# Minibinder mutations against a Yersinia carboxymuconolactone decarboxylase-like protein

A tryptophan on a helix was the landmark of this site on the target, a carboxymuconolactone decarboxylase-like domain-containing protein from Yersinia. The binder was a 91-residue minibinder. All structures and binding effects described here were computed, not measured.

Target sequence: MSAYSAITAQLDNPDRVPTDWQEWVSLVSARINGSLYCLAHHQHNLQQLTEDSALLAALHTGVDQALAAQSTEQISHQLIAVTAELTRAPERFSHQHISPLRAMGLGDKQLLGIIFSAASAGWTNRLRHTLGQTV

Starting binder: GYTLEIESDDPEERKLAEEMSQYILDNKSKYPLLKGFEIILKKDGIVTVKLYDKNNEENPEKMDLRIEKYPREEMMQLLKIILRVLFQPRN

Computed backbone of the complex, before any changes:
């Protein structure tokens, strides 16, 4: 079992991070990192889970379009924002970037789950890229 | 307290667990809300990281984090992100 599989299994616990939240996080990460396989995979999954088709369509255009879009679910919009910041600039990511989620009432376990989901997605994107290059 | 338990014979896995522990000990002043940790490297190579704040010094269940090594720099980056998000003052 690879390190990716072990980390993903730990973060797929529905009591910590809902599946649709994980799909938003994974899709944003794939979009920013340019992982075509992960992008298609999570786009398909999220289409089956979310009612916010306008936000999903905006994200398909680009992360900045999604951030500017109107959203029927405030949490989905904030997940896009937090994941984009974590993915683009992980060395600067801190409590100030997570504070909008805290303001929505999320506790430390939920915040950790979101952070792990975003980090795991980034590792998956980089791992798949590396393996493709070495083959 | 501050506990490192190593059950693996793999030198690279030991090195990561020791690096995590040493980083926290060397940087305690950066993370004043952190009151303790348990880092457990099991024989199967899974690293369990538990981080305690002032509200759960006797209740470790609040943060039972399992981080499997690969690659090392990303695991250290994740640890630092968690410390900055949860254990630095927000004001």
């Amino acid at each position: 079992m690879s390190a990716y599989s072990a980390i993903t299994a730990q973060l797929d616990n529905p009591d910590r991070v809902p599946t649709d939240w994980q799909e938003w996080v994974s899709l944003v990460s794939a979009r920013i990192n340019g992982s075509l396989y992960c992008l298609a995979h999570h786009q398909h999954n999220l289409q089956q889970l979310t009612e916010d088709s306008a936000l999903l369509a905006a994200l398909h255009t680009g992360v900045d379009q999604a951030l500017a879009a109107q959203s029927t679910e405030q949490i989905s919009h904030q997940l896009i924002a937090v994941t984009a910041e974590l993915t683009r600039a992980p060395e600067r990511f801190s409590h100030q970037h997570i504070s909008p989620l805290r303001a929505m009432g999320l506790g430390d376990k939920q915040l950790l789950g979101i952070i792990f989901s975003a980090a795991s997605a980034g590792w998956t994107n980089r791992l798949r890229h590396t393996l493709g290059q070495t083959v | 307290g501050y506990t490192l338990e190593i059950e693996s014979d793999d030198p690279e896995e030991r090195k990561l667990a020791e690096e995590m522990s040493q980083y926290i000990l060397d940087n305690k002043s950066k993370y004043p809300l952190l009151k303790g940790f348990e880092i457990i490297l099991k024989k199967d190579g899974i690293v369990t990281v538990k981080l305690y704040d002032k509200n759960n010094e006797e209740n470790p269940e609040k943060m039972d984090l399992r981080i499997e090594k690969y690659p090392r720099e990303e695991m250290m980056q994740l640890l630092k992100i968690i410390l900055r998000v949860l254990f630095q003052p927000r004001n």

The binder's second helix initially lay across a nonpolar stretch of the target that included Phe93, Leu112, Phe116 and that tryptophan, Trp123. Each mutant was compared with its parent, the best design up to that point. All mutations were in the binder.

## Arginine in place of Glu61, valine in place of Ile67

This pair was predicted to leave binding about unchanged, and the parent stayed. Glu61, on the fourth strand, had only grazed target Lys109, whereas arginine formed a salt bridge with target Asp108. Loop position 67 made no steady contact either way. The new charge pair brought no evident gain, perhaps because water competes for exposed charges.

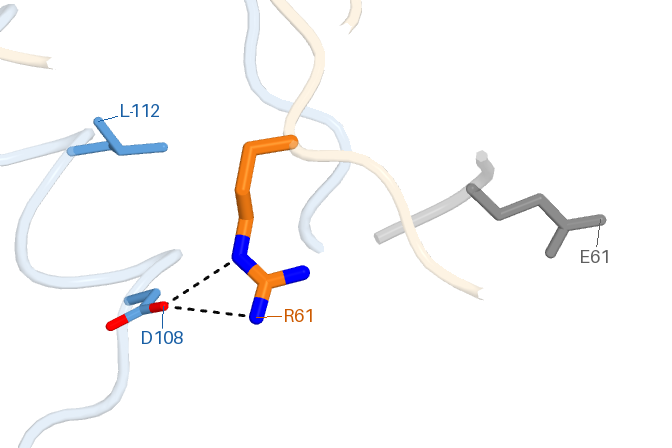
Arginine in place of Glu61 by target Asp108 and Leu112, with the old binder laid onto the new pose (old side chain gray, new orange, target residues blue). The close-ups each come from a single predicted structure, whose polar contacts are dashed; some don't hold up in repeat predictions, and the text doesn't count them.

## Proline in place of Arg66, lysine in place of Leu78

The mutant's predicted affinity sank far below the parent's, and it was discarded. It could not be placed confidently on the target. Leu78 had rested against target Phe116 and Trp123, where lysine would risk burying a charge. Arg66 had only brushed target Gln10, but proline could have distorted its strand. Either mutation might have been responsible.

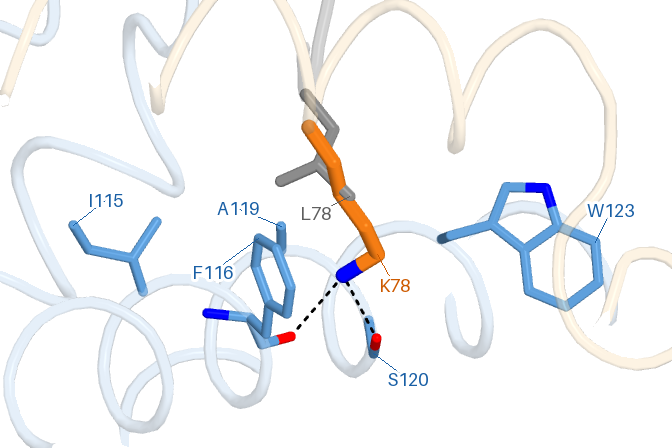
Lysine in place of Leu78, with target Ile115, Phe116, Ala119, Ser120 and Trp123.

## Serine in place of Arg84

The computed binding outlook for serine was negative, so arginine stayed. From the second helix, Arg84 had hydrogen-bonded to the backbone of target Pro90, Glu91 and Phe93. Serine still touched target Ser94 and gained a backbone bond to His95, but was probably too short to replace arginine's bonds.

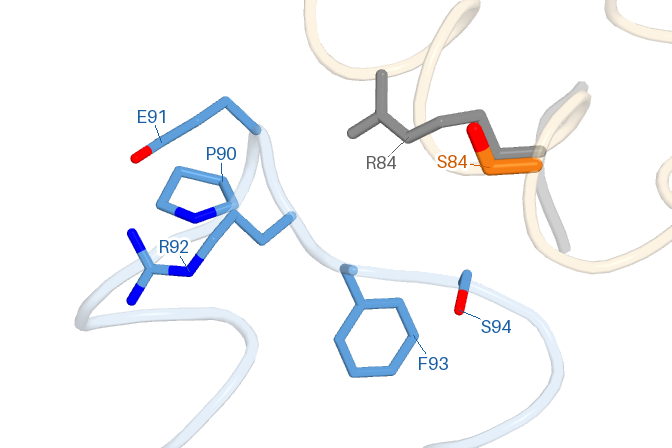
Serine in place of Arg84, with target Pro90, Glu91, Arg92, Phe93 and Ser94.

## Tyrosine in place of Leu65, methionine in place of Val85

Predicted affinity was essentially unaltered, and neither mutation was kept. Tyrosine lay against target Phe116 as leucine had. In a shifted pose, methionine kept valine's contacts with target Ile98 and Ile115 and reached Leu111 and Leu112, but gave up Phe93, Ser94 and a backbone bond to Arg102. Gains and losses may have cancelled.

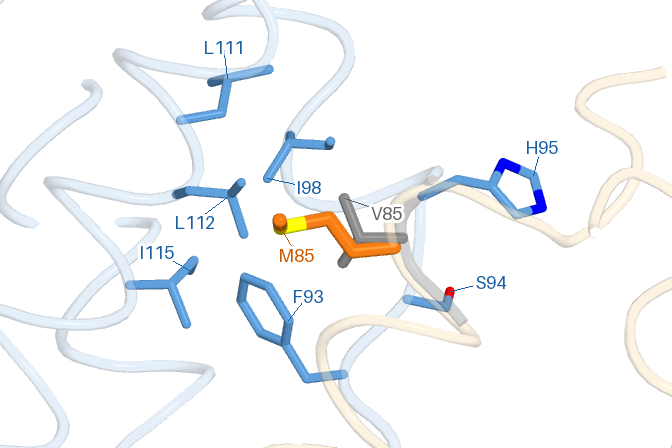
Methionine in place of Val85, with target Phe93, Ser94, His95, Ile98, Leu111, Leu112 and Ile115.

## Lysine in place of Arg66

Lysine seemed binding-neutral in the model and was not adopted. It kept the charge and swapped a glancing contact with target Gln10 for one with Asp12. As the pose moved, binder Tyr70 met target Ser120 and binder Pro71 met Trp123, while binder Met75 and Leu78 left that tryptophan.

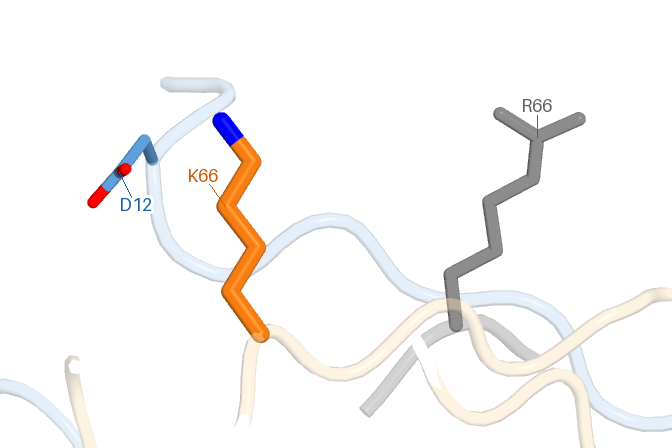
Lysine in place of Arg66 near target Asp12, with the old binder laid onto the new pose.

## Aspartate in place of Arg84

This mutation was predicted to hurt binding badly and was dropped. Aspartate made no steady target contact, and the shifted binder also lost interactions of Glu74, Met75 and Leu78 with target Trp123. Like serine, aspartate is short, and its negative charge would face backbone carbonyl oxygens, which may explain the larger loss.

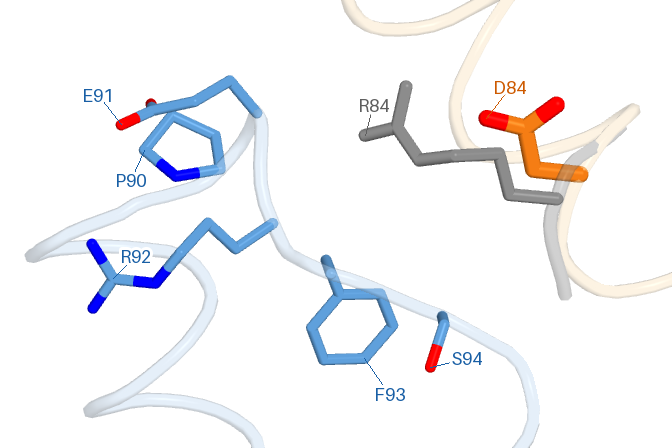
Aspartate in place of Arg84, with target Pro90, Glu91, Arg92, Phe93 and Ser94.

## Isoleucine in place of Leu78, valine in place of Arg90

Modelled affinity fell below the parent's, so both mutations were set aside. Isoleucine kept target Phe116 but traded Trp123 for the much smaller Ala119. Valine, in the binder's final loop, kept target His95 but lost Arg102, as did the backbone of binder Val85. The cost could not be assigned to either mutation.

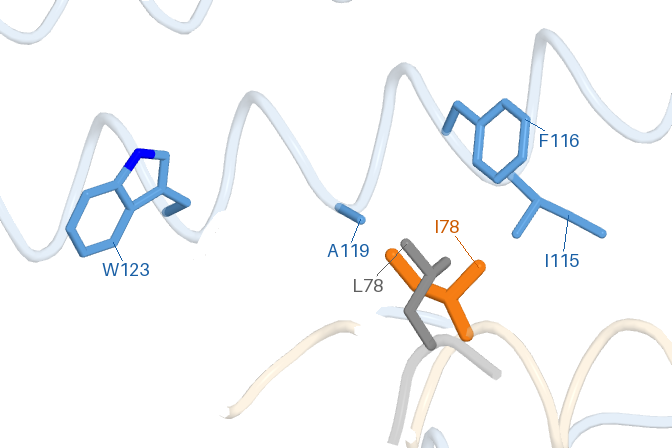
Isoleucine in place of Leu78, with target Ile115, Phe116, Ala119 and Trp123.

## Alanine in place of Arg90

The predicted outlook for alanine was unfavorable, and the parent was retained. Arginine had lain against target His95 and Arg102, despite sharing the latter's charge. Alanine offered only a backbone bond to His95, and binder Leu78 lost target Trp123. The lost packing apparently outweighed any relief from repulsion.

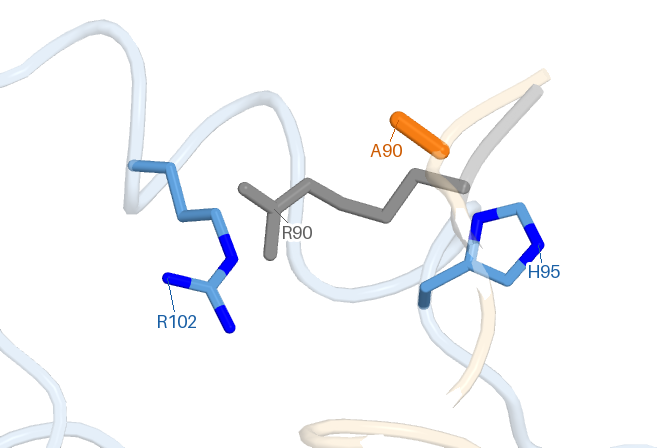
Alanine in place of Arg90, with target His95 and Arg102.

## Glutamine in place of Asp64

Computed affinity stayed in the parent's range, and glutamine was not carried forward. Neither side chain at this fourth-strand position touched the target steadily, so removing the charge presumably mattered little.

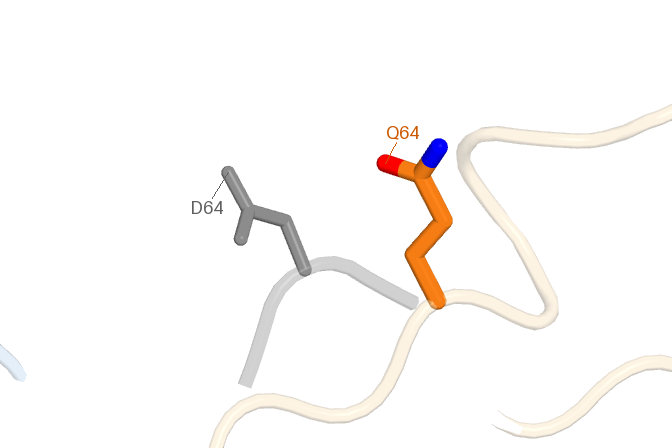
Glutamine in place of Asp64, with no target residue near enough to draw.

## Asparagine in place of Asp10, glutamine in place of Glu68

These loop mutations appeared neutral for predicted binding and were left behind. Position 10 stayed clear of the target, and glutamine lost the contact Glu68 had made with target Ala3. In the shifted pose, binder Tyr70 hydrogen-bonded to target Ser120 while binder Leu78 left Trp123, possibly an even trade.

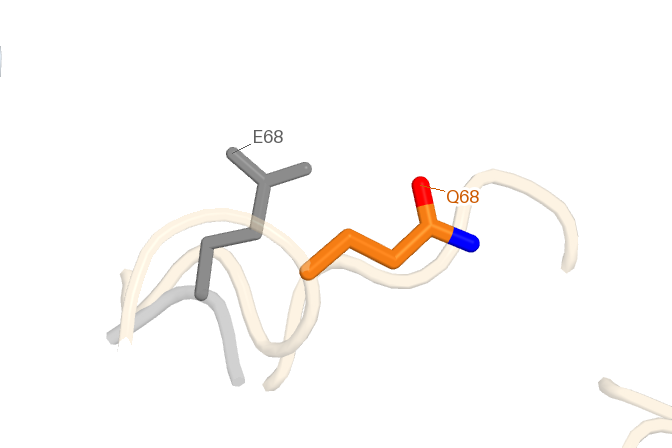
Glutamine in place of Glu68, with the old binder laid onto the new pose and no target residue near enough to draw.

## Leucine in place of Glu61

Leucine was predicted to help binding, and this mutant became the parent. Where glutamate had hardly reached target Lys109, leucine settled against both Asp108 and Lys109. The pose shifted, giving binder Arg84 and Val85 backbone bonds to target His95 and bringing binder Leu86 onto target Leu111. Arg84 lost target Glu91 and Ser94, and Val85 lost Ile115.

Since the earlier arginine mutant had also removed the negative charge without benefit, the gain more likely came from nonpolar packing on the carbon portions of the target's charged side chains, or from the new pose.

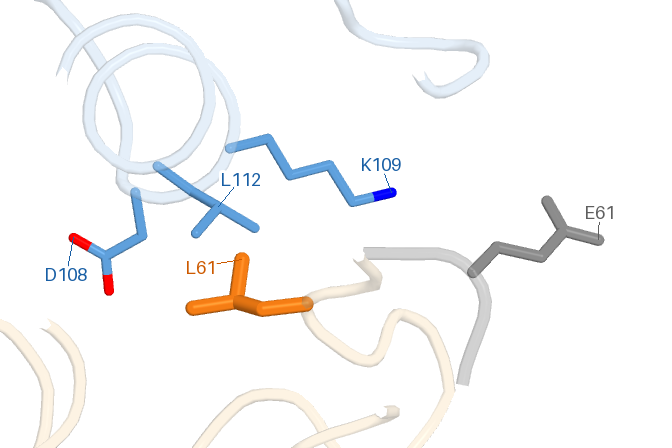
Leucine in place of Glu61 by target Asp108, Lys109 and Leu112, with the old binder laid onto the new pose.

## Phenylalanine in place of Pro71, glutamate in place of Arg90

Predicted affinity rose above the parent's, and both mutations were kept. Pro71, in the loop before the second helix, had made no steady contact, but phenylalanine reached a nonpolar patch of target Ile7, Trp123 and Leu127. Glutamate kept target His95 and removed the like-charge pairing with Arg102, though it formed no salt bridge. Hydrogen bonds from binder Glu74 to Trp123 and from the backbone of binder Pro89 to His95 were lost. Either mutation, or both, could have supplied the gain.

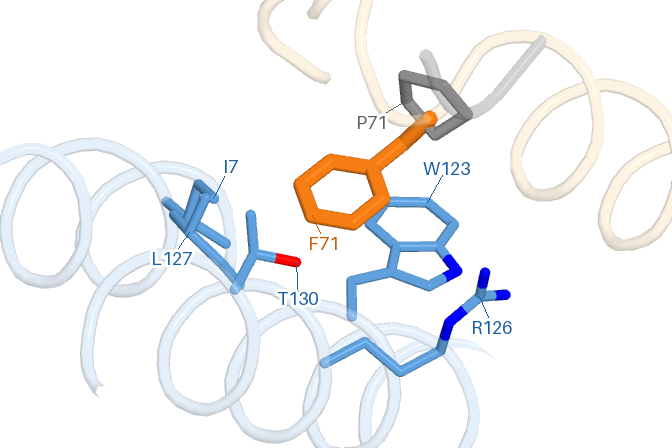
Phenylalanine in place of Pro71, with target Ile7, Trp123, Arg126, Leu127 and Thr130.

## Tyrosine in place of Val85

The modelled binding outlook was far poorer, and valine stayed. Valine had nestled among target Phe93, Ser94 and Ile98, whereas the mutant had no reliable placement. Flexible methionine had been tolerated in an earlier double mutant, so tyrosine's rigid ring was plausibly too bulky.

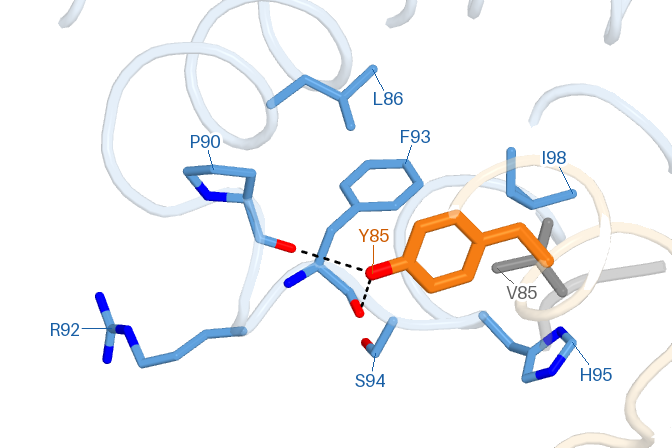
Tyrosine in place of Val85, with target Leu86, Pro90, Arg92, Phe93, Ser94, His95 and Ile98.

## Aspartate in place of Glu38, aspartate in place of Glu74

Predicted affinity was about the same, and the parent stood. Position 38, on the second strand, remained away from the target. Asp74, on the second helix, preserved both the contact with target Trp123 and the salt bridge to Arg126, so the shorter acid apparently sufficed.

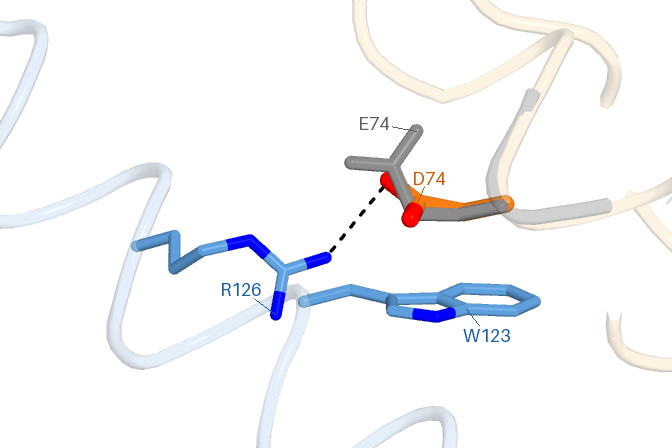
Aspartate in place of Glu74, with target Trp123 and Arg126.

## Leucine in place of Phe71

In the model, leucine seemed to help binding, and the mutant became the parent. It kept target Trp123 and Leu127 and exchanged Ile7 for Arg126, while neighboring binder Tyr70 gained target Leu131. The smaller side chain may have let the loop sit more snugly.

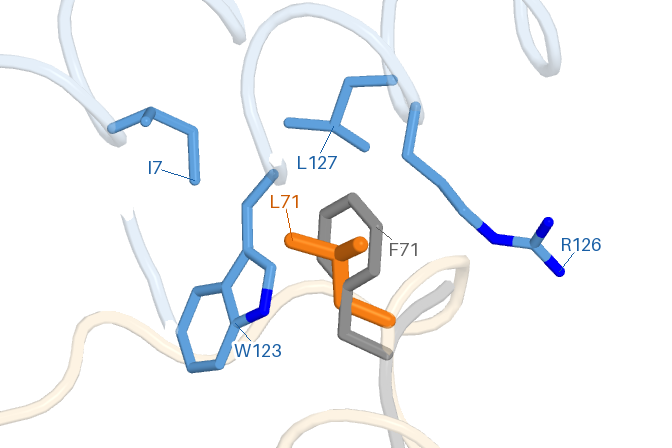
Leucine in place of Phe71, with target Ile7, Trp123, Arg126 and Leu127.

## Methionine in place of Leu71

This mutation was predicted to weaken binding, so leucine was retained. Methionine touched only target Trp123, losing Arg126 and Leu127. Elsewhere, binder Met63 left target Phe116 and binder Arg66 left Gln10. A flexible, unbranched chain seemed to fill the patch less well than leucine.

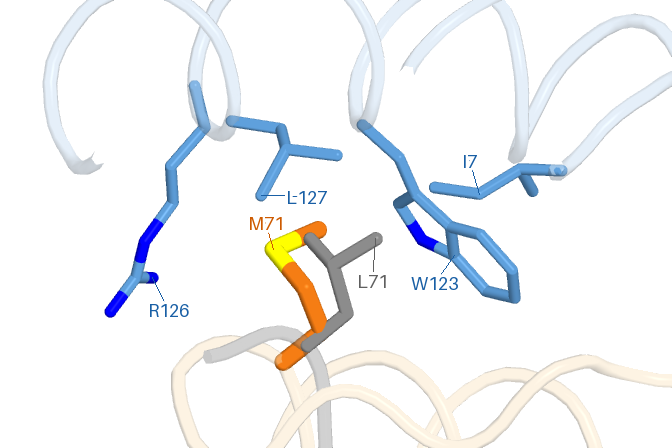
Methionine in place of Leu71, with target Ile7, Trp123, Arg126 and Leu127.

## Aspartate in place of Glu74

Computed affinity stayed level with the parent's, and glutamate remained. Aspartate kept target Trp123 and the salt bridge to Arg126, although it no longer packed against that arginine, and binder Arg66 lost target Gln10. Side-chain length again appeared to matter little here.

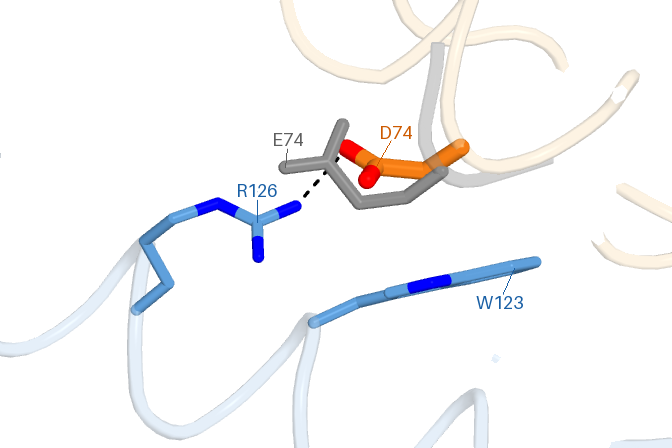
Aspartate in place of Glu74, with target Trp123 and Arg126.

## Final design

The best design carried leucine in place of Glu61, leucine in place of Pro71 and glutamate in place of Arg90. Its interface was modelled confidently, and its predicted binding was far better than the starting binder's.

Final sequence: GYTLEIESDDPEERKLAEEMSQYILDNKSKYPLLKGFEIILKKDGIVTVKLYDKNNEENPLKMDLRIEKYLREEMMQLLKIILRVLFQPEN

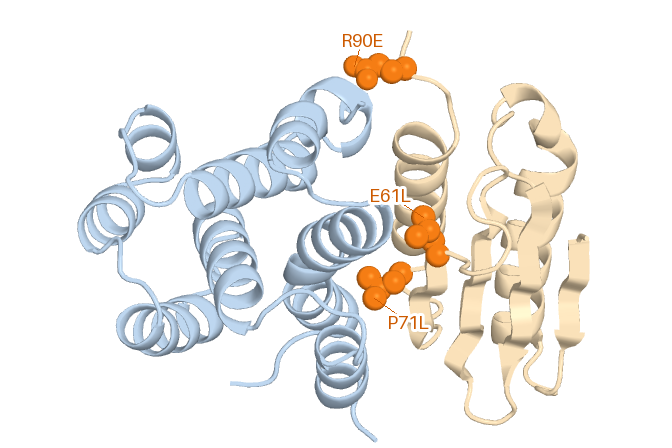
The final complex, with the target pale blue, the binder pale orange and side chains that differ from the start as orange spheres.

## What the predictions favored

The predictions favored nonpolar cover for target Trp123 and Phe116, supplied mainly by binder Met63, Leu65, Leu71, Met75 and Leu78. Binder Ile81, Ile82, Val85 and Leu86 extended it over target Phe93, Ile98, Leu111 and Leu112. Leucine was preferred at binder position 71, over phenylalanine or methionine, and at position 61, even beside charged target residues.

Among the binder's polar positions, the models favored arginine at 84 to reach the target backbone, and accepted either acid at 74 opposite target Arg126. Position 90 seemed to need more than alanine against target His95, though glutamate was never tested alone.

The predictions argued against short or acidic side chains at binder position 84, tyrosine at 85, and the combination of proline at 66 with lysine at 78. Conservative mutations away from the interface brought no predicted gain.